# Side-chain chemistry at an antibody interface with COP9 signalosome subunit 3

A surface that mixes nonpolar side chains with lysines and glutamates poses a double problem: a binder must cover the hydrocarbon without stranding charged groups away from water or a partner. One such site, largely helical, on COP9 signalosome complex subunit 3 (csn3) of Dictyostelium discoideum was examined with a series of antibody Fv variants. All structures and changes in binding came from computational prediction, and none was measured experimentally.

Target sequence: AFKKYKKAIEAFKFVITAPASALSAITVEAYKKYLIVYLIQFGSVQHFPKCTPAVVQRNIKSHCKPYTEFVQSFSNGNINDIMNKASSGAEFFQKDSNWGLVKLSIKSTYRRNIKKLTQTFMTLSINDIAEKVSLPKAKAEQFVLKMIEEGEIFATINQKDGMVTFDECFE

Starting Fv: VH: EVQLVQSGAEVKKPGESLKISCKGSGYSFTSYNLGWVRQMPGKGLDWIGIIYPGDSDTYYSPSFQGQVTMSVDKSITTAYLQWNSLKASDTAMYYCARLDYRNMGYFDYWGQGTLVTVSS VL: DIQMTQSPSSLSASVGDRVTITCRASQGIRNFLAWYQQKPEKAPKSLIYDASSLQSGVPSRFSGSGSGTDFTLTISSLQPEDFATYYCQQYDYNPLTFGQGTKLEIK

Backbone model:
Amino acid sequence: AFKKYKKAIEAFKFVITAPASALSAITVEAYKKYLIVYLIQFGSVQHFPKCTPAVVQRNIKSHCKPYTEFVQSFSNGNINDIMNKASSGAEFFQKDSNWGLVKLSIKSTYRRNIKKLTQTFMTLSINDIAEKVSLPKAKAEQFVLKMIEEGEIFATINQKDGMVTFDECFE
Amino acid sequence: EVQLVQSGAEVKKPGESLKISCKGSGYSFTSYNLGWVRQMPGKGLDWIGIIYPGDSDTYYSPSFQGQVTMSVDKSITTAYLQWNSLKASDTAMYYCARLDYRNMGYFDYWGQGTLVTVSS
Amino acid sequence: DIQMTQSPSSLSASVGDRVTITCRASQGIRNFLAWYQQKPEKAPKSLIYDASSLQSGVPSRFSGSGSGTDFTLTISSLQPEDFATYYCQQYDYNPLTFGQGTKLEIK
């Protein structure tokens, strides 16, 4: 899954950077997906791939405004702002059949934020994690358990007090 | 628009199996979690569980764990709730409902319900 | 499990009245609370999420307030179509739990 998006990003880059005298619908669709999938893969925004034609750079923003606003909301990492931009753009994302990707980028942001906590703290309760990442306790627990199961984080949960102890991984 | 259309009412005897359905339309089926909620006659609402159609992950309420099975068929955008052996106490209205876009745990759209009557 | 206790269990009110329904959680649930309206023989309908946020298409006479353990649903000027049973639901803890309901009767 982690490497799966890199191939998709390279395919989108190929379409976006192709020589062009005018902006095509195919390029617009590729750019919309590129922005979101790049965000899922890297947790950051690269507005234009290297060697993007000037005609594309000049003209594409007006076709992709909800997408560029959504990915820009990740700059400060405030999940409430991210959610507001997702909601305000929802009709456009659904019409484009990209709502699933937007929701995956939000899910990946929660996972990334939880992973950052494992790098800052040696132990936290599920309740602390839930508060720090702005999730219901039920959802924070589900994320933590799933991330442990999938090997994304290395941690032990003490079921009696809900304390999560984060371990360092060599592999 | 967003619709959750459930299968029709069922009358069954104790010990029989049953599978009821909930067909979602007007939205990206695999992008939202679905929940099942029970309402016993004249009573309030009980959460049964949640299923994510994208990967079929399930989360059951402890009181329903082992009592029912939730499943999905993505190709026809349909979710199912299934009993292997019905009990009279399973008599209730059963709703499917879509969770909010943030997947926080509340339900933004509800099916019309399927009445299940189990009598000896 | 988090017990959600609604008050009152039922009430009668006249069109135009201000109606208040309360919901108390057995432990703090922050603002992870929703309100639903259910008319007889119909599915529930979402009214309020995150304690105070109004669902799209819901009339502005409905409002929610509260955090922690004590929550309130208010109908500022009761209309005939508001005759229904109202449920609160918490979604901070598993299992998700509903209040027992408040039946609102006209007159």

Residues were numbered sequentially along each chain. Initially, the heavy-chain loops touched target M83, W99 and K103, while the light chain lay along target residues L135 to A138. Each variant was built on, and compared with, the best design up to that point, called the working design.

## 1. Heavy-chain R102F and G105E, light-chain D92Q

Computed binding fell sharply with heavy-chain R102F and G105E plus light-chain D92Q, and the starting design was retained. Light-chain D92 had formed a salt bridge with target K137, which glutamine cannot supply, and heavy-chain G105 had lain near target K139, where a larger residue might be crowded. The variant could not be placed reliably, however, so neither explanation could be checked.

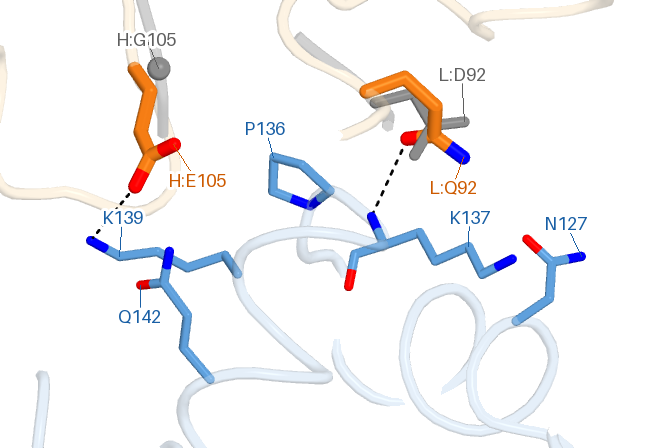
Light-chain D92Q and heavy-chain G105E near target K137, K139 and Q142, with old side chains in gray, new ones in orange and target residues in blue. The close-ups each come from a single predicted structure, whose polar contacts are dashed; the text counts only contacts that most of the models share.

## 2. Heavy-chain R102F, light-chain D92N and Y93D

Combining heavy-chain R102F with light-chain D92N and Y93D raised computed binding, and this variant became the working design. In CDR-H3, arginine had rested against target M83 alone, whereas phenylalanine also reached A86, S87, W99 and I106, a mostly nonpolar patch suited to an aromatic ring.

In CDR-L3, N92 preserved the hydrogen bonds to the backbone of target K137 and A138, while the salt bridge to K137 passed to light-chain D93. Either loop could have supplied the gain.

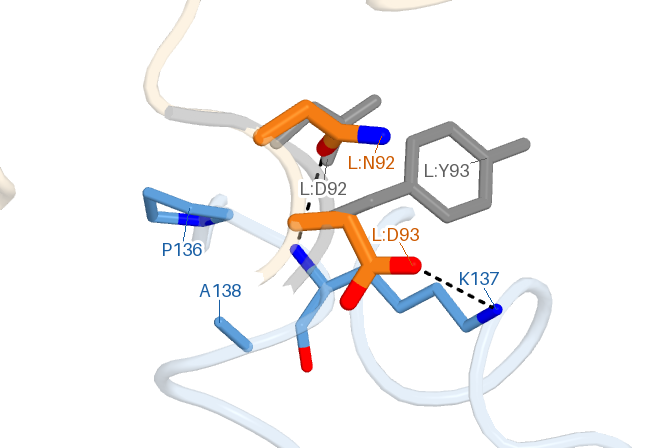
Light-chain D92N and Y93D beside target P136, K137 and A138.

## 3. Heavy-chain F102R, light-chain R30V and D93Y

Heavy-chain F102R with light-chain R30V and D93Y sent computed binding far down and was rejected. No dependable complex emerged. The replacements removed the phenylalanine, the acid paired with target K137, and an arginine that had touched target A130 and E131 and hydrogen-bonded to the L135 backbone. Any of these losses may have mattered.

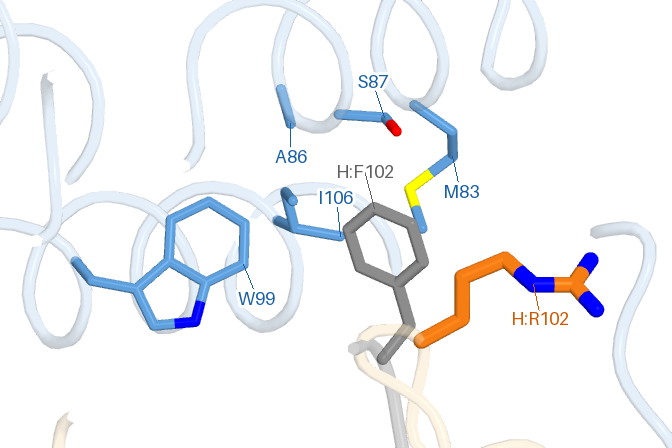
Heavy-chain F102R with target M83, A86, S87, W99 and I106.

## 4. Heavy-chain F102Y and N103Y, light-chain F32K

A large drop in computed binding followed heavy-chain F102Y and N103Y with light-chain F32K, so none was kept. The pose was too uncertain to interpret. Plausibly, a hydroxyl suited the nonpolar surroundings of heavy-chain F102 poorly, tyrosine was too bulky at the next position, or lysine could not replace the light-chain ring against target L135 and P136.

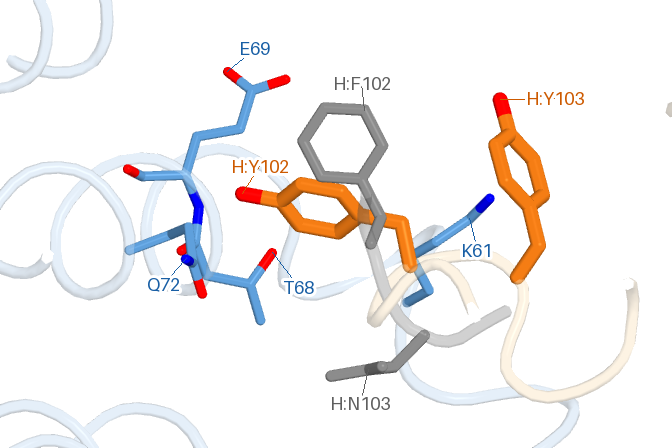
Heavy-chain F102Y and N103Y with target K61, T68, E69 and Q72, the previous binder superposed on the new pose.

## 5. Heavy-chain S28T, Y101V and N103V

The heavy-chain replacements S28T, Y101V and N103V lowered computed binding steeply and were discarded. V101 still met target S87 and W99 but lost A90 and the backbone hydrogen bond to target K103, while V103 lost the corresponding bond to target K139. In CDR-H1, T28 settled against target Q94, S31 shifted from target K103 to Q94 and W99, and Y32 left target W99. The β-branched valines may have distorted CDR-H3 and disturbed its neighbor.

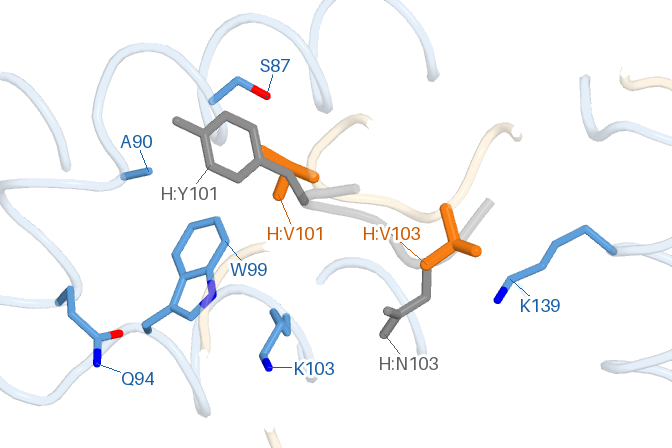
Heavy-chain Y101V and N103V among target S87, A90, W99, K103 and K139.

## 6. Heavy-chain F102R, light-chain F32L and D93Y

With heavy-chain F102R and light-chain F32L and D93Y, computed binding again dropped greatly, leaving the working design unchanged. No trustworthy placement was obtained. The two reversions shared with variant 3 were the natural suspects, although leucine may also have covered target L135 and P136 less well than phenylalanine.

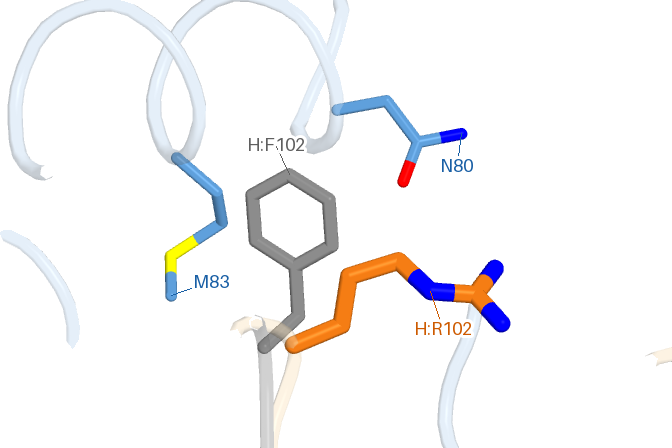
Heavy-chain F102R with target N80 and M83, the previous binder superposed on the new pose.

## 7. Heavy-chain N33W and N103D, light-chain N94Y

Computed binding went up with heavy-chain N33W and N103D plus light-chain N94Y, and all three were carried forward. Heavy-chain D103 kept its backbone hydrogen bond to target K139 and gained a salt bridge to target K103, adding complementary charge with little change in shape. Light-chain Y94 lay against target A138, which asparagine had only grazed, and hydrogen-bonded to target Q142. Heavy-chain W33 merely brushed target K139, so the contacts pointed to the other two replacements without isolating either.

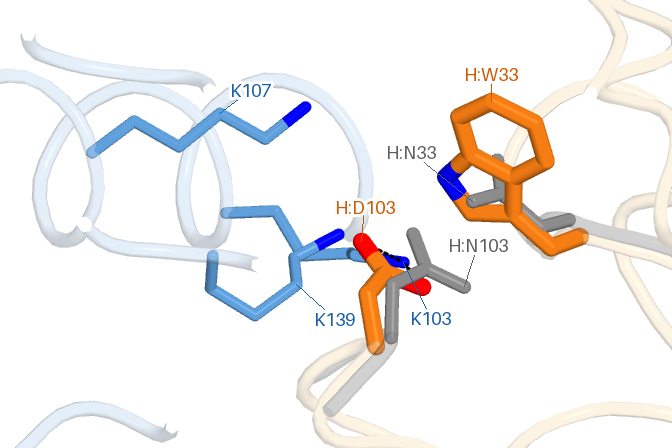
Heavy-chain N103D and N33W near target K103, K107 and K139.

## 8. Heavy-chain S31E, light-chain F32T

Heavy-chain S31E and light-chain F32T left computed binding about level and were not adopted. Glutamate retained serine's backbone bond to target K103, added contact with W99 and G100, and hydrogen-bonded to the G100 backbone. The smaller threonine reached target P136 but no longer L135. A gain on one chain may have offset a loss on the other.

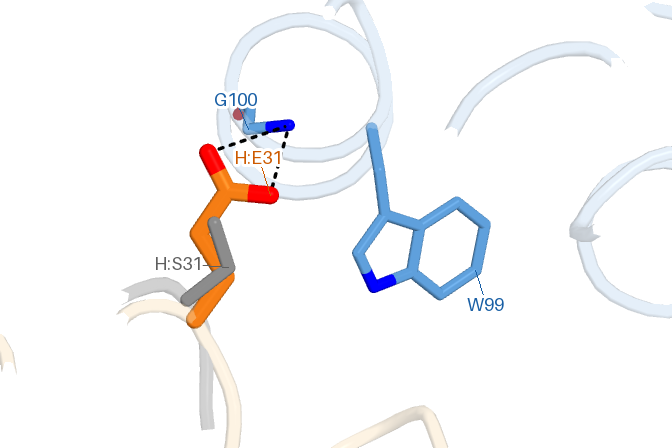
Heavy-chain S31E beside target W99 and G100.

## 9. Light-chain N92L

On its own, light-chain N92L scarcely moved computed binding, and asparagine stayed. Leucine traded a side-chain hydrogen bond to the backbone of target K137 for packing against that residue. The main-chain bonds to target K137 and A138 persisted, suggesting that this position worked largely through its backbone.

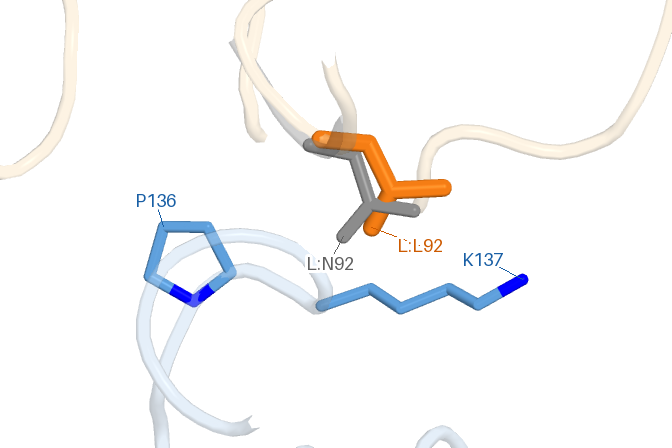
Light-chain N92L beside target P136 and K137.

## 10. Heavy-chain S31N, light-chain R30M

Computed binding held roughly steady under heavy-chain S31N and light-chain R30M, neither of which was retained. Asparagine made the same backbone bond to target K103 as serine. Methionine stayed against target E131 but gave up A130 and the hydrogen bond to L135. New contacts elsewhere, including a salt bridge from heavy-chain D103 to target K107, may have compensated.

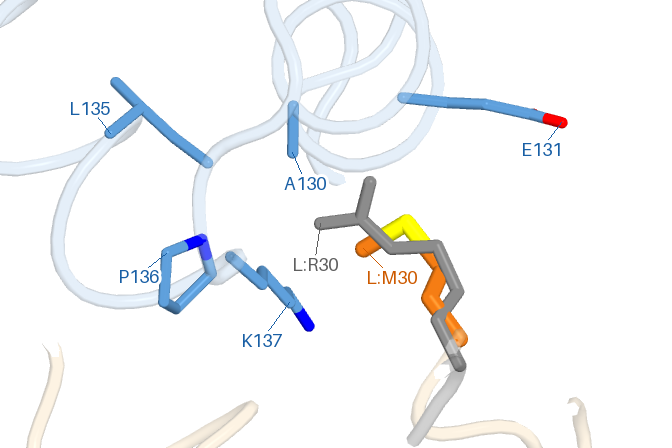
Light-chain R30M with target A130, E131 and L135.

## 11. Heavy-chain S31D and Y101Q

Together, heavy-chain S31D and Y101Q increased computed binding and entered the working design. D31 added a hydrogen bond to the backbone of target G100. Q101 gave up tyrosine's contact with target A90 but hydrogen-bonded to S87, while still lying against W99. Both residues kept their backbone bonds to target K103. The added polar bonds probably outweighed the lost packing, though their separate contributions were unresolved.

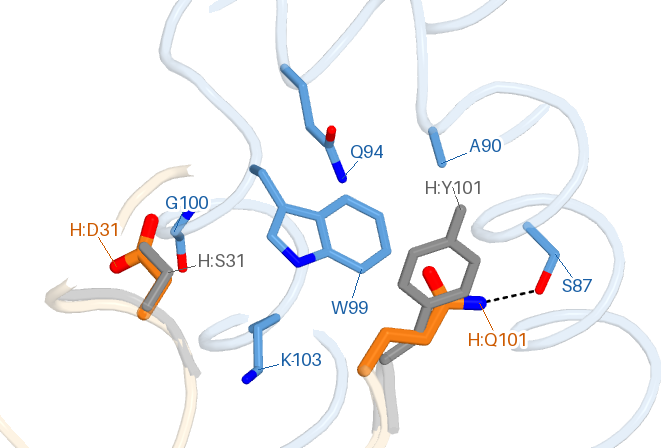
Heavy-chain Y101Q and S31D among target S87, A90, W99, G100 and K103.

## 12. Light-chain F32W and Y94L

Light-chain F32W and Y94L made no appreciable difference to computed binding, so the working design stood. Tryptophan extended the contact with target L135 and P136 to S134, whereas leucine only skimmed target A138 and Q142 and lacked tyrosine's hydrogen bond. Light-chain D93 also lost its salt bridge to target K137. The broader ring may have balanced these losses.

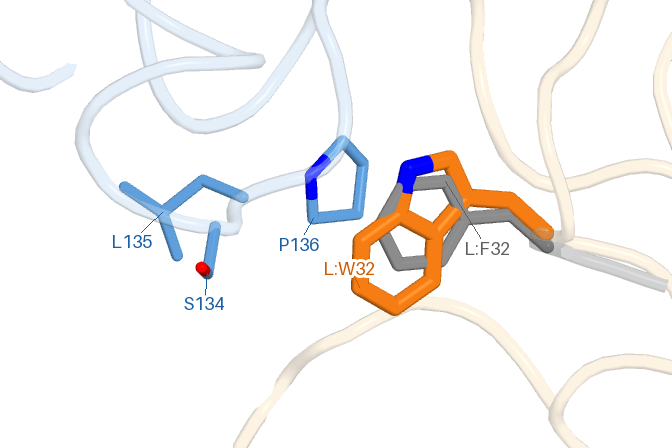
Light-chain F32W with target S134, L135 and P136.

## 13. Light-chain R30L and Y94V

Computed binding went down with light-chain R30L and Y94V, which were set aside. Leucine touched target E131 and valine touched target A138, but the hydrogen bonds to target L135 and Q142 disappeared. Heavy-chain D31 and Q101 also lost bonds to target G100 and K103, respectively. Each light-chain bond had been lost without net cost in variant 10 or 12, so the decline may have been cumulative.

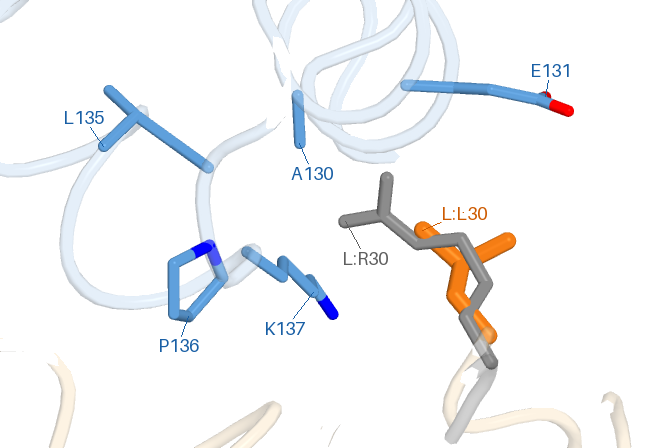
Light-chain R30L with target A130, E131 and L135.

## 14. Heavy-chain M104Y, light-chain Y94E

Heavy-chain M104Y with light-chain Y94E lowered computed binding slightly and was not kept. Tyrosine preserved methionine's contacts with target M83, L135 and P136 and added a hydrogen bond to Y110, while glutamate maintained the interactions with target A138 and Q142. Light-chain D93 lost its packing against target K137, but the contacts did not clearly explain the dip.

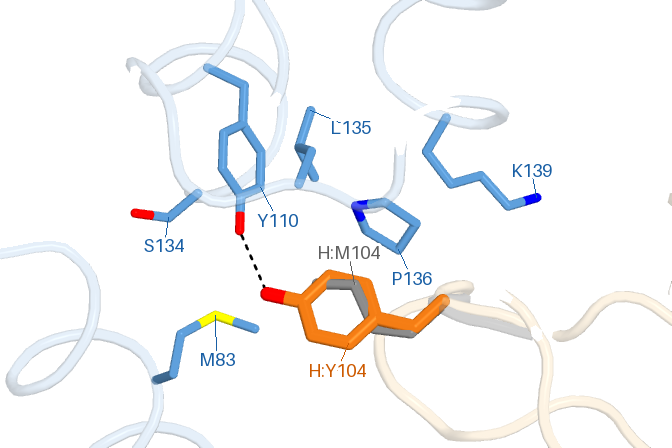
Heavy-chain M104Y among target M83, Y110, L135 and P136.

## The resulting design and the preferences of the site

Variant 11 was the best overall, with computed binding far above that of the start and a confidently predicted interface. It carried heavy-chain S31D, N33W, Y101Q, R102F and N103D, and light-chain D92N, Y93D and N94Y.

Final Fv: VH: EVQLVQSGAEVKKPGESLKISCKGSGYSFTDYWLGWVRQMPGKGLDWIGIIYPGDSDTYYSPSFQGQVTMSVDKSITTAYLQWNSLKASDTAMYYCARLDQFDMGYFDYWGQGTLVTVSS VL: DIQMTQSPSSLSASVGDRVTITCRASQGIRNFLAWYQQKPEKAPKSLIYDASSLQSGVPSRFSGSGSGTDFTLTISSLQPEDFATYYCQQYNDYPLTFGQGTKLEIK

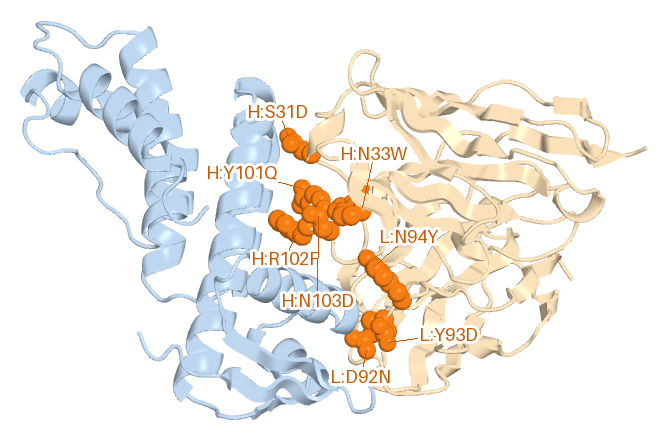
The whole final complex, with the target in pale blue, the binder in pale orange and side chains that differ from the start as orange spheres.

The predictions favored a nonpolar center in CDR-H3, with heavy-chain F102 against target M83, A86, W99 and I106, and heavy-chain M104 spanning target M83, L135 and P136. Around it they favored polar heavy-chain partners: aspartate at 103 for target K103, aspartate at 31 for the target G100 backbone, and glutamine at 101 for target S87. Heavy-chain Y32, never replaced, supplied a ring against target W99.

On the light chain, the favored arrangement placed an aromatic residue at 32 over target L135 and P136, an acid at 93 beside target K137, and tyrosine at 94 reaching target Q142. Light-chain position 92 accepted either asparagine or leucine with its backbone bonds intact.

The predictions argued against restoring heavy-chain R102 together with light-chain Y93, placing valines at heavy-chain 101 and 103, and making light-chain 30 and 94 both aliphatic. The combinations containing heavy-chain E105 or light-chain K32 also fared very poorly. Because nearly all replacements came in groups, these preferences applied more securely to combinations than to single residues.